The surface that this antibody Fv covered was a largely helical face of a HEPN domain-containing protein from Vibrio. It offered leucines, a methionine and a tyrosine to pack against, set among charged and polar side chains. Every structure and binding outcome here was computed, not measured.

The target's sequence: MVAKPEDFLETAKRIIESENCSEADQRSAISRSYYAMYHKVLSILDKEPWTYSGRGCHASLITYLEKDSANEESIEQSQLRRLSYLLKQSRDSRVLSDYKLEKEVSPELVKMSILTAEKCIDLADQLANTSGNNSSAG

The starting design: VH: QVQLVQSGAEVKKPGASVKVSCKASGYTYDVFLMNWVRQAPGQGLEWMGEILILFSNIYYDEKFQGRVTMTRDTSISTAYMELSRLRSDDTAVYYCARLRVLLDETKVYWGQGTTVTVSS VL: DIQMTQSPSFLSASVGDRVTITCRASQSVGNNLAWYQQKPEKAPKRLIYKASTLDSGVPSRFSGSGSGTEFTLTISSLQPEDFATYYCQQEFYAPYTFGQGTKLEIK

The two are predicted to dock like this:
């Protein structure tokens, strides 16, 4: 069975519903929510995002969506910028969760991350199904 | 209880700038997504932008891009909205609000509003 | 941007009437829709979020329905304190636009 981006979000929700949800579990749920968004956005693009010198894959995706997608994608750049904004909101939460062990992760941040991922997936589905050229690879 | 208290009314001339403050009291470790909304006399509500307080991630409505600056000072739990190159049609009540973070369980908080009058 | 269009812009009604206000989004917002009530010189007050969930302390005569692009706010039996301006707001993605408003006047 092939995993889908939505499976990461379902895992995140299952983690926070568990009875002995630890802080590490909460951090994991934030991370899974972000990767659900990341892979979902990739799945609706016509092209592989450009690689930018000095940037990792996360920053490269955001830069591509914001600045360089207009002539590469059938989806309007203004809509790709909205996806970029949602990614940016959750990217910083993922960095906090994965790397900043000394910083507190609040229950509100976990909830915001899951809600943002849900909105990102809903928007991406809407954009994949609207009137543009829907020739993206499966 | 979170409470949002805004700075007082301002009268400005065209071309000037205004900076409205919004102090949050009762703050906990909540993630704040602070919104700025304005309402011209007799008109509807107009969303201007939002700032995620924790990380200073900002989205401005395009119509204010280049004239609006949203900032925060977490040490005093205060958010700011500055609007530059004021015109007479910027006359409005300006609200700060916590609207959409944790929509299903988060209480909505509005500041009392700050009247900005732009006249020659 | 998602445009939000309310109908009607003005509504005159009597105490006890059933009132329905509609809000149309230019593209789907799922259930990401809130309704606000605003009285003169006051900040708006949220009545409903997620299209149909009643906010705490809001009387049960208020109800919301709809999803996607079409939403309704219903007041089942209008009370004197309900005369106000009502706004819908989409909360799907920024800019989080408001409808133009519906002024509800006493007849």
């Amino acid at each position: 069975m092939v995993a889908k981006p939505e499976d990461f979000l379902e895992t995140a929700k299952r983690i926070i519903e568990s009875e002995n949800c630890s802080e590490a579990d909460q951090r994991s749920a934030i991370s899974r929510s972000y990767y659900a968004m990341y892979h979902k956005v990739l799945s609706i693009l016509d092209k592989e995002p450009w690689t930018y010198s000095g940037r990792g894959c996360h920053a490269s995706l955001i830069t591509y969506l914001e600045k360089d997608s207009a002539n590469e994608e059938s989806i309007e750049q203004s809509q790709l910028r909205r996806l970029s904004y949602l990614l940016k909101q959750s990217r910083d939460s993922r960095v906090l969760s994965d790397y900043k062990l000394e910083k507190e992760v609040s229950p509100e941040l976990v909830k915001m991350s899951i809600l943002t991922a849900e909105k990102c997936i809903d928007l991406a589905d809407q954009l994949a199904n609207t009137s543009g050229n829907n020739s993206s690879a499966g | 209880q979170v409470q949002l208290v805004q700075s007082g009314a301002e009268v400005k001339k065209p071309g000037a700038s205004v900076k409205v403050s919004c102090k949050a009291s009762g703050y906990t470790y909540d993630v704040f997504l602070m919104n700025w909304v304005r309402q011209a006399p007799g008109q509807g509500l107009e969303w201007m932008g939002e700032i995620l307080i924790l990380f200073s991630n900002i989205y401005y409505d395009e119509k204010f891009q280049g004239r609006v600056t949203m900032t925060r000072d977490t040490s005093i739990s205060t958010a700011y909205m500055e609007l530059s190159r004021l015109r007479s049609d910027d006359t409005a009540v300006y609200y700060c609000a916590r609207l959409r973070v944790l929509l299903d369980e988060t209480k909505v908080y509005w500041g009392q509003g700050t009247t900005v009058t732009v006249s020659s | 941007d998602i445009q939000m269009t309310q109908s009607p812009s003005f509504l005159s009604a009597s105490v006890g009437d059933r009132v329905t206000i509609t809000c149309r989004a230019s593209q789907s917002v799922g259930n990401n829709l809130a309704w606000y009530q605003q009285k003169p010189e006051k900040a708006p007050k949220r009545l409903i979020y997620k299209a149909s969930t009643l906010d705490s302390g809001v009387p049960s005569r208020f109800s919301g329905s709809g999803s996607g692009t079409e939403f309704t706010l219903t007041i089942s039996s209008l009370q004197p304190e309900d005369f106000a301006t009502y706004y819908c707001q989409q909360e799907f993605y920024a800019p989080y636009t408001f409808g133009q408003g519906t002024k509800l006047e006493i007849k």

Numbering is sequential along each chain, rather than by an antibody scheme. Binder residues carry VH or VL, and numbered residues without that label belong to the target. At the outset, CDR-H2 lay over Tyr85, Asp92 and Met112, CDR-H3 reached Glu108 and Lys111, and CDR-L3 spanned Arg82, Lys119 and Leu123. Each mutant was made from, and compared with, the best design so far, which we'll call the reference.

The first mutant was VH p.Phe32Tyr, in CDR-H1, and computed binding stayed about level. Neither ring made steady contact with the target, so the added hydroxyl had no evident partner there. Elsewhere, VL Gln27 lost its hydrogen bond to Gln126. The starting design remained the reference.

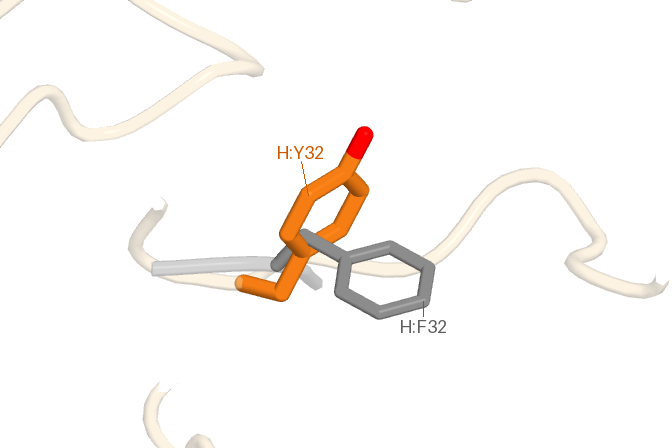
VH p.Phe32Tyr is shown with the old side chain gray and the new one orange; target residues, blue in close-ups, are too distant to appear here. The close-ups each come from a single predicted structure, whose polar contacts are dashed; the text goes by what most predictions agree on, which may be fewer bonds.

With VH p.Val31Ile, one position back, computed binding went down. The valine had rested against Leu109 and Met112, whereas isoleucine found no lasting contact, although VH Asn57 gained a hydrogen bond to the backbone of Lys88. One extra carbon may have been more than this nonpolar patch could accommodate. Valine stayed.

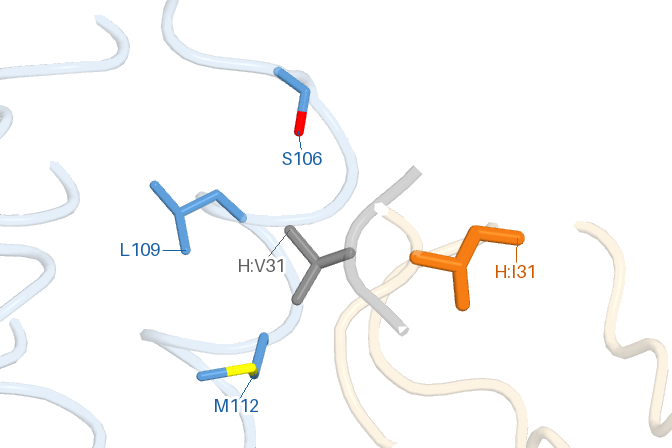
VH p.Val31Ile is shown beside the target's Ser106, Leu109 and Met112.

In CDR-H3, VH p.Arg100Gln left computed binding essentially unchanged. The arginine had sat close to another positive charge, Lys119, which the neutral glutamine only grazed. VH Leu103 also gained packing against Glu108, and VH Asn57 a bond to the Lys88 backbone. You might expect relief from repulsion to help, but no net benefit appeared, and the replacement was not kept.

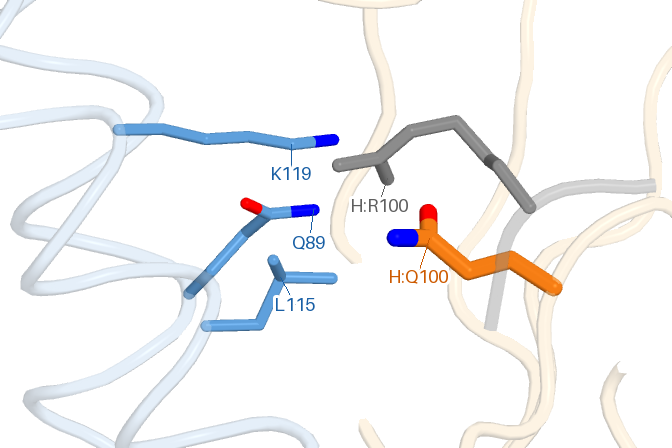
VH p.Arg100Gln appears with the target's Gln89, Leu115 and Lys119.

Over in CDR-L3, VL p.Tyr93Arg sent computed binding sharply down. The tyrosine had hydrogen-bonded to Gln79 and leaned on Arg82 and Leu123. The mutant could not be placed reliably on the target, so its contacts were unknown. A plausible inference is that a positive charge was poorly suited to a spot between an arginine and a leucine. The reference held.

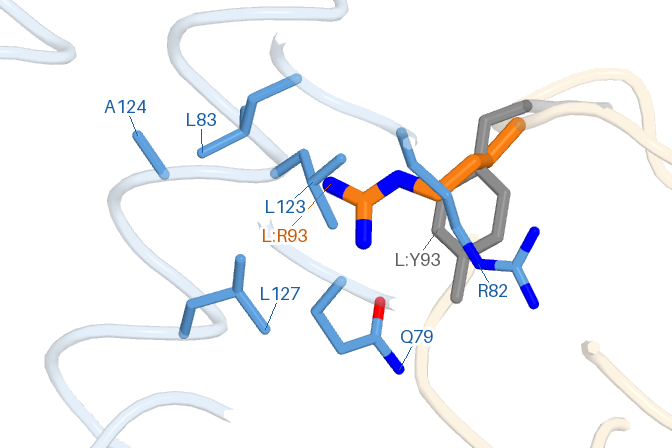
VL p.Tyr93Arg is laid onto the earlier design's pose, near the target's Gln79, Arg82 and Leu123.

Computed binding also went down with VL p.Tyr96Val, in the same loop. This tyrosine had no steady contact with the target, and the mutant's pose was uncertain, so contacts did not explain the loss. Perhaps the ring supported the loop or the pairing of VH with VL. It was retained.

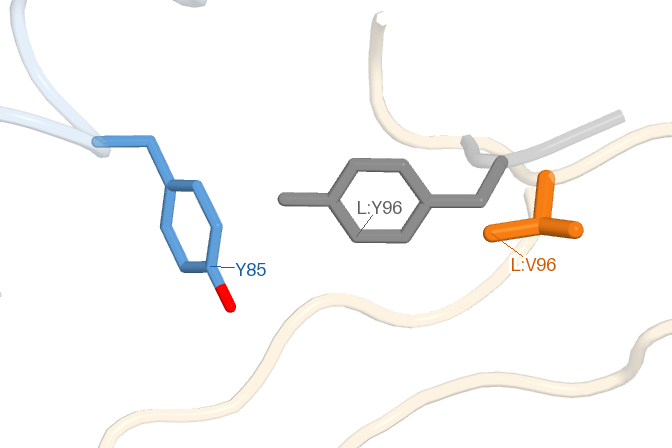
VL p.Tyr96Val is shown near the target's Tyr85.

Back in CDR-H1, the mutant VH p.Tyr29Ser took computed binding up. The tyrosine had made no persistent contact, and the serine just brushed Ser106 and Glu108, while VL Gln27 lost its bond to Gln126. Such faint contacts hardly accounted for the gain, though a small polar residue may have let the loop settle more easily. This mutant became the reference.

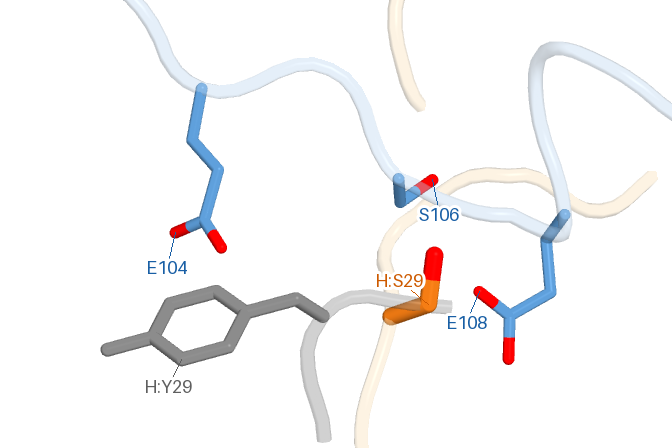
VH p.Tyr29Ser appears beside the target's Glu104, Ser106 and Glu108.

Next came VH p.Asn57Tyr, in CDR-H2, and computed binding went down steeply. The asparagine had hydrogen-bonded to the Lys88 backbone and packed against Gln89. Tyrosine lay against both residues without that bond. Packing was also lost between VH Val31 and both Glu108 and Met112, and between VH Glu50 and Tyr85. New contacts of VH Leu103 with Lys111 and VL Phe92 with Lys119 did not compensate. The bulky ring may have disturbed the wider fit, and it was dropped.

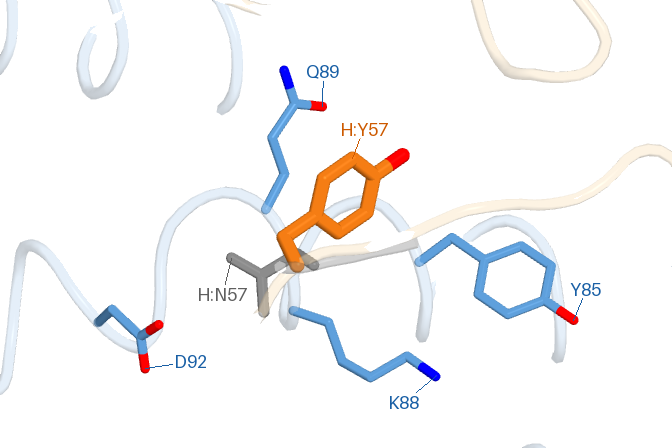
VH p.Asn57Tyr is shown among the target's Tyr85, Lys88, Gln89 and Asp92.

Computed binding went up with VH p.Val101Thr, in CDR-H3. Valine had scarcely reached Lys119, but threonine hydrogen-bonded to it through the backbone, and VH Leu52 and VH Leu102 both gained packing against Gln89. Threonine keeps valine's branched shape while trading a methyl for a hydroxyl. Since the new bond used the backbone, the side chain probably helped indirectly, by influencing how the loop lay. The replacement joined VH Ser29 in the reference.

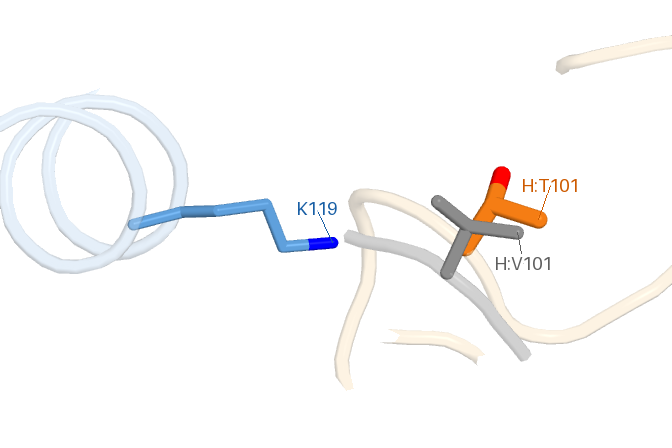
VH p.Val101Thr is shown next to the target's Lys119.

The mutant VL p.Tyr93Val moved computed binding up again. In the reference, this CDR-L3 tyrosine hydrogen-bonded to Arg82 and packed against both Arg82 and Leu123. Valine kept only the packing with Arg82, while VL Gln27 regained its bond to Gln126. Set beside the arginine result, this suggested that the site suited a compact, uncharged side chain and did not need a ring. The valine was carried forward.

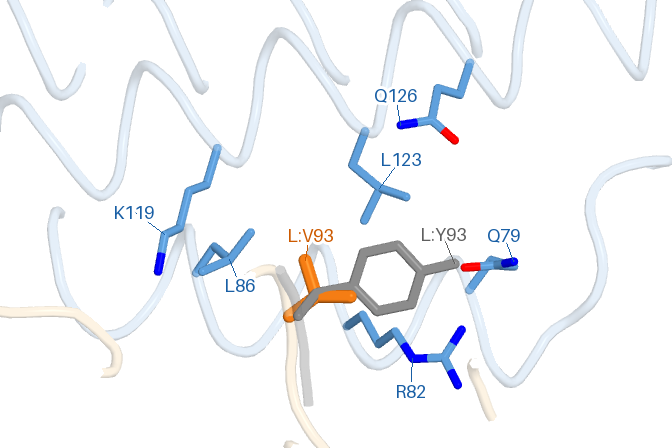
VL p.Tyr93Val appears with target residues including Gln79, Arg82, Leu123 and Gln126.

Next door, VL p.Phe92Leu brought computed binding a long way down. Phenylalanine had packed across Lys119, Asp122 and Leu123, with a backbone hydrogen bond to Lys119. Leucine merely skimmed Lys119, Asp122 and Gln126, although VL Val93 picked up Leu123. Being hydrophobic was apparently not enough, and the broad, flat ring probably covered this helix in a way that leucine could not. Phenylalanine stayed.

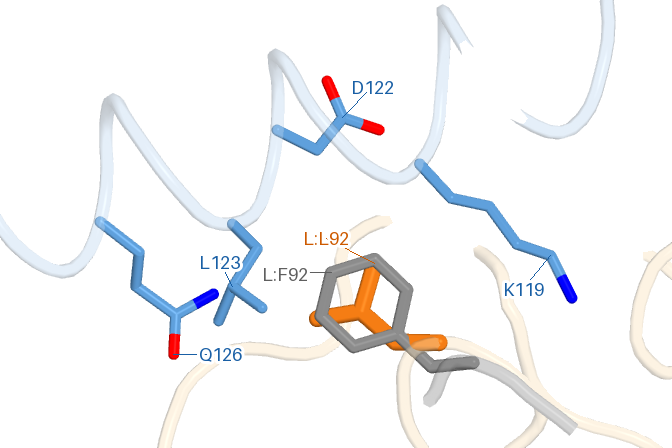
VL p.Phe92Leu is shown against the target's Lys119, Asp122, Leu123 and Gln126.

Computed binding hardly moved for VH p.Ile58Thr, in CDR-H2. Both residues made only glancing contact with Tyr85, and elsewhere VH Val31 gained packing against Met112. This peripheral position seemed to tolerate either a nonpolar or a polar side chain, and the reference was unchanged.

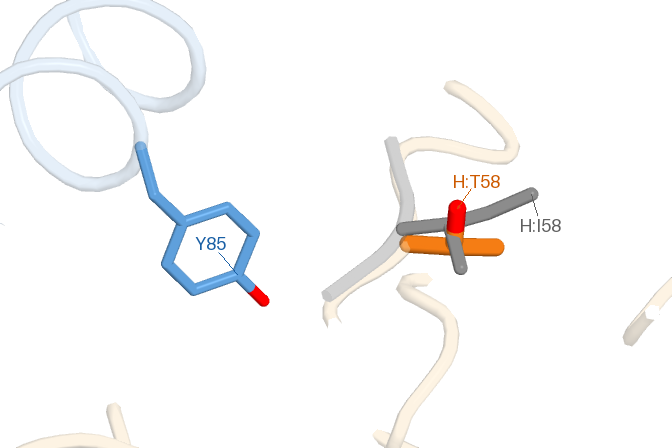
VH p.Ile58Thr appears near the target's Tyr85.

The replacement VH p.Asn57Tyr then returned on the updated reference, and computed binding went down. Here the asparagine had hydrogen-bonded to Asp92. Tyrosine packed against Lys88, Gln89 and Asp92 and bonded to Arg91 and Asp92, but VH Phe55 lost its contact with Leu96. So a richer set of local contacts did not make a better design. In both backgrounds the ring came with lost packing elsewhere, which pointed to a problem of size. Asparagine was kept.

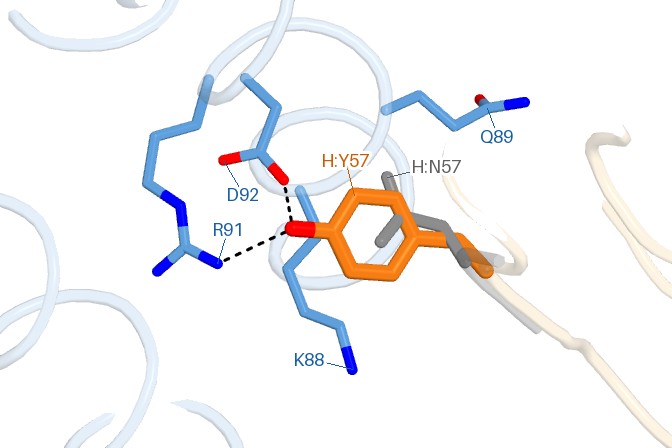
VH p.Asn57Tyr is shown with the target's Lys88, Gln89, Arg91 and Asp92.

With VH p.Leu102Phe, in CDR-H3, computed binding held roughly steady. Leucine had lain against Tyr85 and Gln89, whereas phenylalanine met Lys111, Met112 and Leu115. One packing surface appeared to have been exchanged for another of similar worth, and the reference kept its leucine.

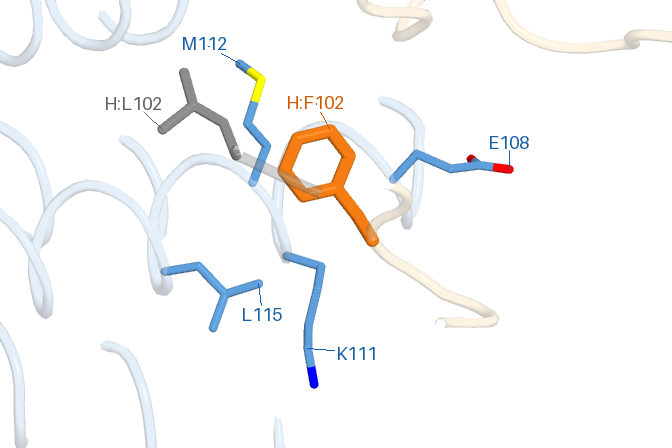
VH p.Leu102Phe is shown with the old binder laid onto the new pose, beside the target's Glu108, Lys111, Met112 and Leu115.

In CDR-H2, VH p.Tyr59Glu pushed computed binding down. The tyrosine had packed against Arg81 and Tyr85, and glutamate held on to Tyr85 alone, though VH Val31 gained contact with Met112. Despite the nearby arginines, no salt bridge formed. The ring's surface was probably more useful here than a negative charge, and the tyrosine remained.

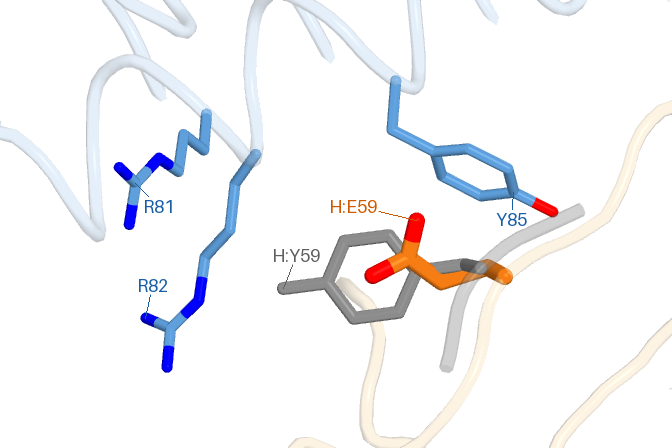
VH p.Tyr59Glu appears beside the target's Arg81, Arg82 and Tyr85.

In the same loop, VH p.Phe55Tyr made little difference to computed binding. Both rings sat against Asp92 and Ser93, but tyrosine lost the contact with Leu96, and VL Phe92 lost its backbone bond to Lys119. The hydroxyl seemed tolerated without offering any advantage, and it was not adopted.

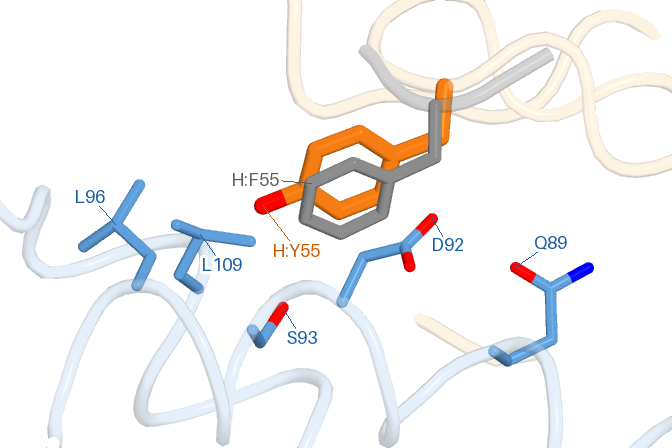
VH p.Phe55Tyr is shown with target residues including Asp92, Ser93 and Leu96.

Computed binding went down with the charge reversal VH p.Asp104Lys, in CDR-H3. In the reference the aspartate only grazed Leu115, and the lysine only grazed Lys111, so direct contacts explained little. The aspartate had, however, formed a salt bridge with Lys111 in the starting design, and a positive charge in that neighbourhood may have been repelled. The reference stood.

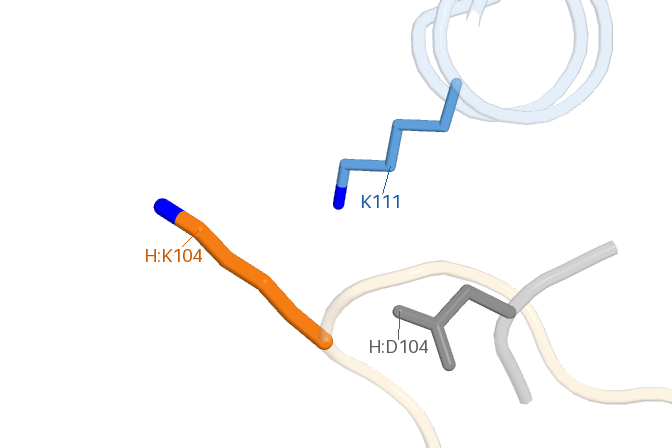
VH p.Asp104Lys is shown near the target's Lys111, with the old binder laid onto the new pose.

For VH p.Leu33Phe, in CDR-H1, computed binding was about the same. Leucine had lightly touched Tyr85 and Gln89, while phenylalanine packed against Gln89 and Met112, and VH Leu102 gained contact with Leu86. Meanwhile VL Phe92 lost its backbone bond to Lys119. The gains and the loss may have cancelled, and the replacement was set aside.

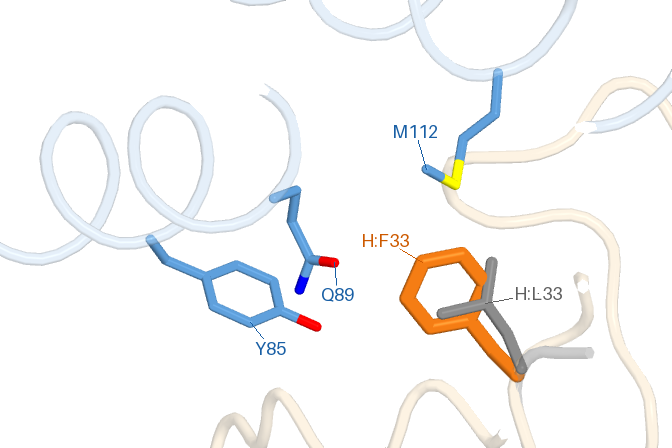
VH p.Leu33Phe appears with the target's Tyr85, Gln89 and Met112.

The best design overall thus combined VH p.Tyr29Ser, VH p.Val101Thr and VL p.Tyr93Val. Its computed binding was far above that of the start, and its interface was predicted with confidence.

Its sequence: VH: QVQLVQSGAEVKKPGASVKVSCKASGYTSDVFLMNWVRQAPGQGLEWMGEILILFSNIYYDEKFQGRVTMTRDTSISTAYMELSRLRSDDTAVYYCARLRTLLDETKVYWGQGTTVTVSS VL: DIQMTQSPSFLSASVGDRVTITCRASQSVGNNLAWYQQKPEKAPKRLIYKASTLDSGVPSRFSGSGSGTEFTLTISSLQPEDFATYYCQQEFVAPYTFGQGTKLEIK

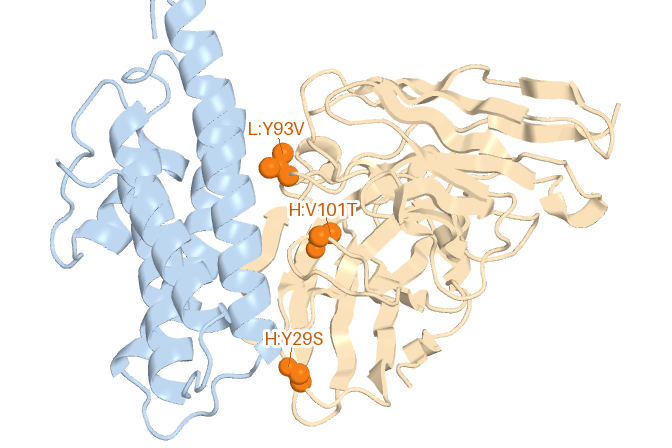
The whole final complex is shown with the target pale blue, the binder pale orange and the side chains that differ from the start as orange spheres.

So what did this target want from a binder? In CDR-L3, the predictions favored an aromatic ring at VL 92 across Lys119, Asp122 and Leu123, beside a compact nonpolar residue at VL 93 against Arg82. The favored interface held Lys119 through backbone hydrogen bonds from VH Thr101, VL Glu91 and VL Phe92. In the heavy chain, the predictions preferred small residues in several places: serine at VH 29, valine at VH 31 against Leu109, asparagine at VH 57 bonding to Asp92, and threonine at VH 101. They also favored a ring at VH 59 over Arg81 and Tyr85, and accepted either phenylalanine or tyrosine at VH 55.

They argued against positive charge at VL 93 or VH 104, extra bulk at VH 31 or VH 57, and the ring-removing replacements tried at VL 92, VL 96 and VH 59. Added contacts alone did not reliably raise predicted binding, so each was best judged alongside what happened across the rest of the interface.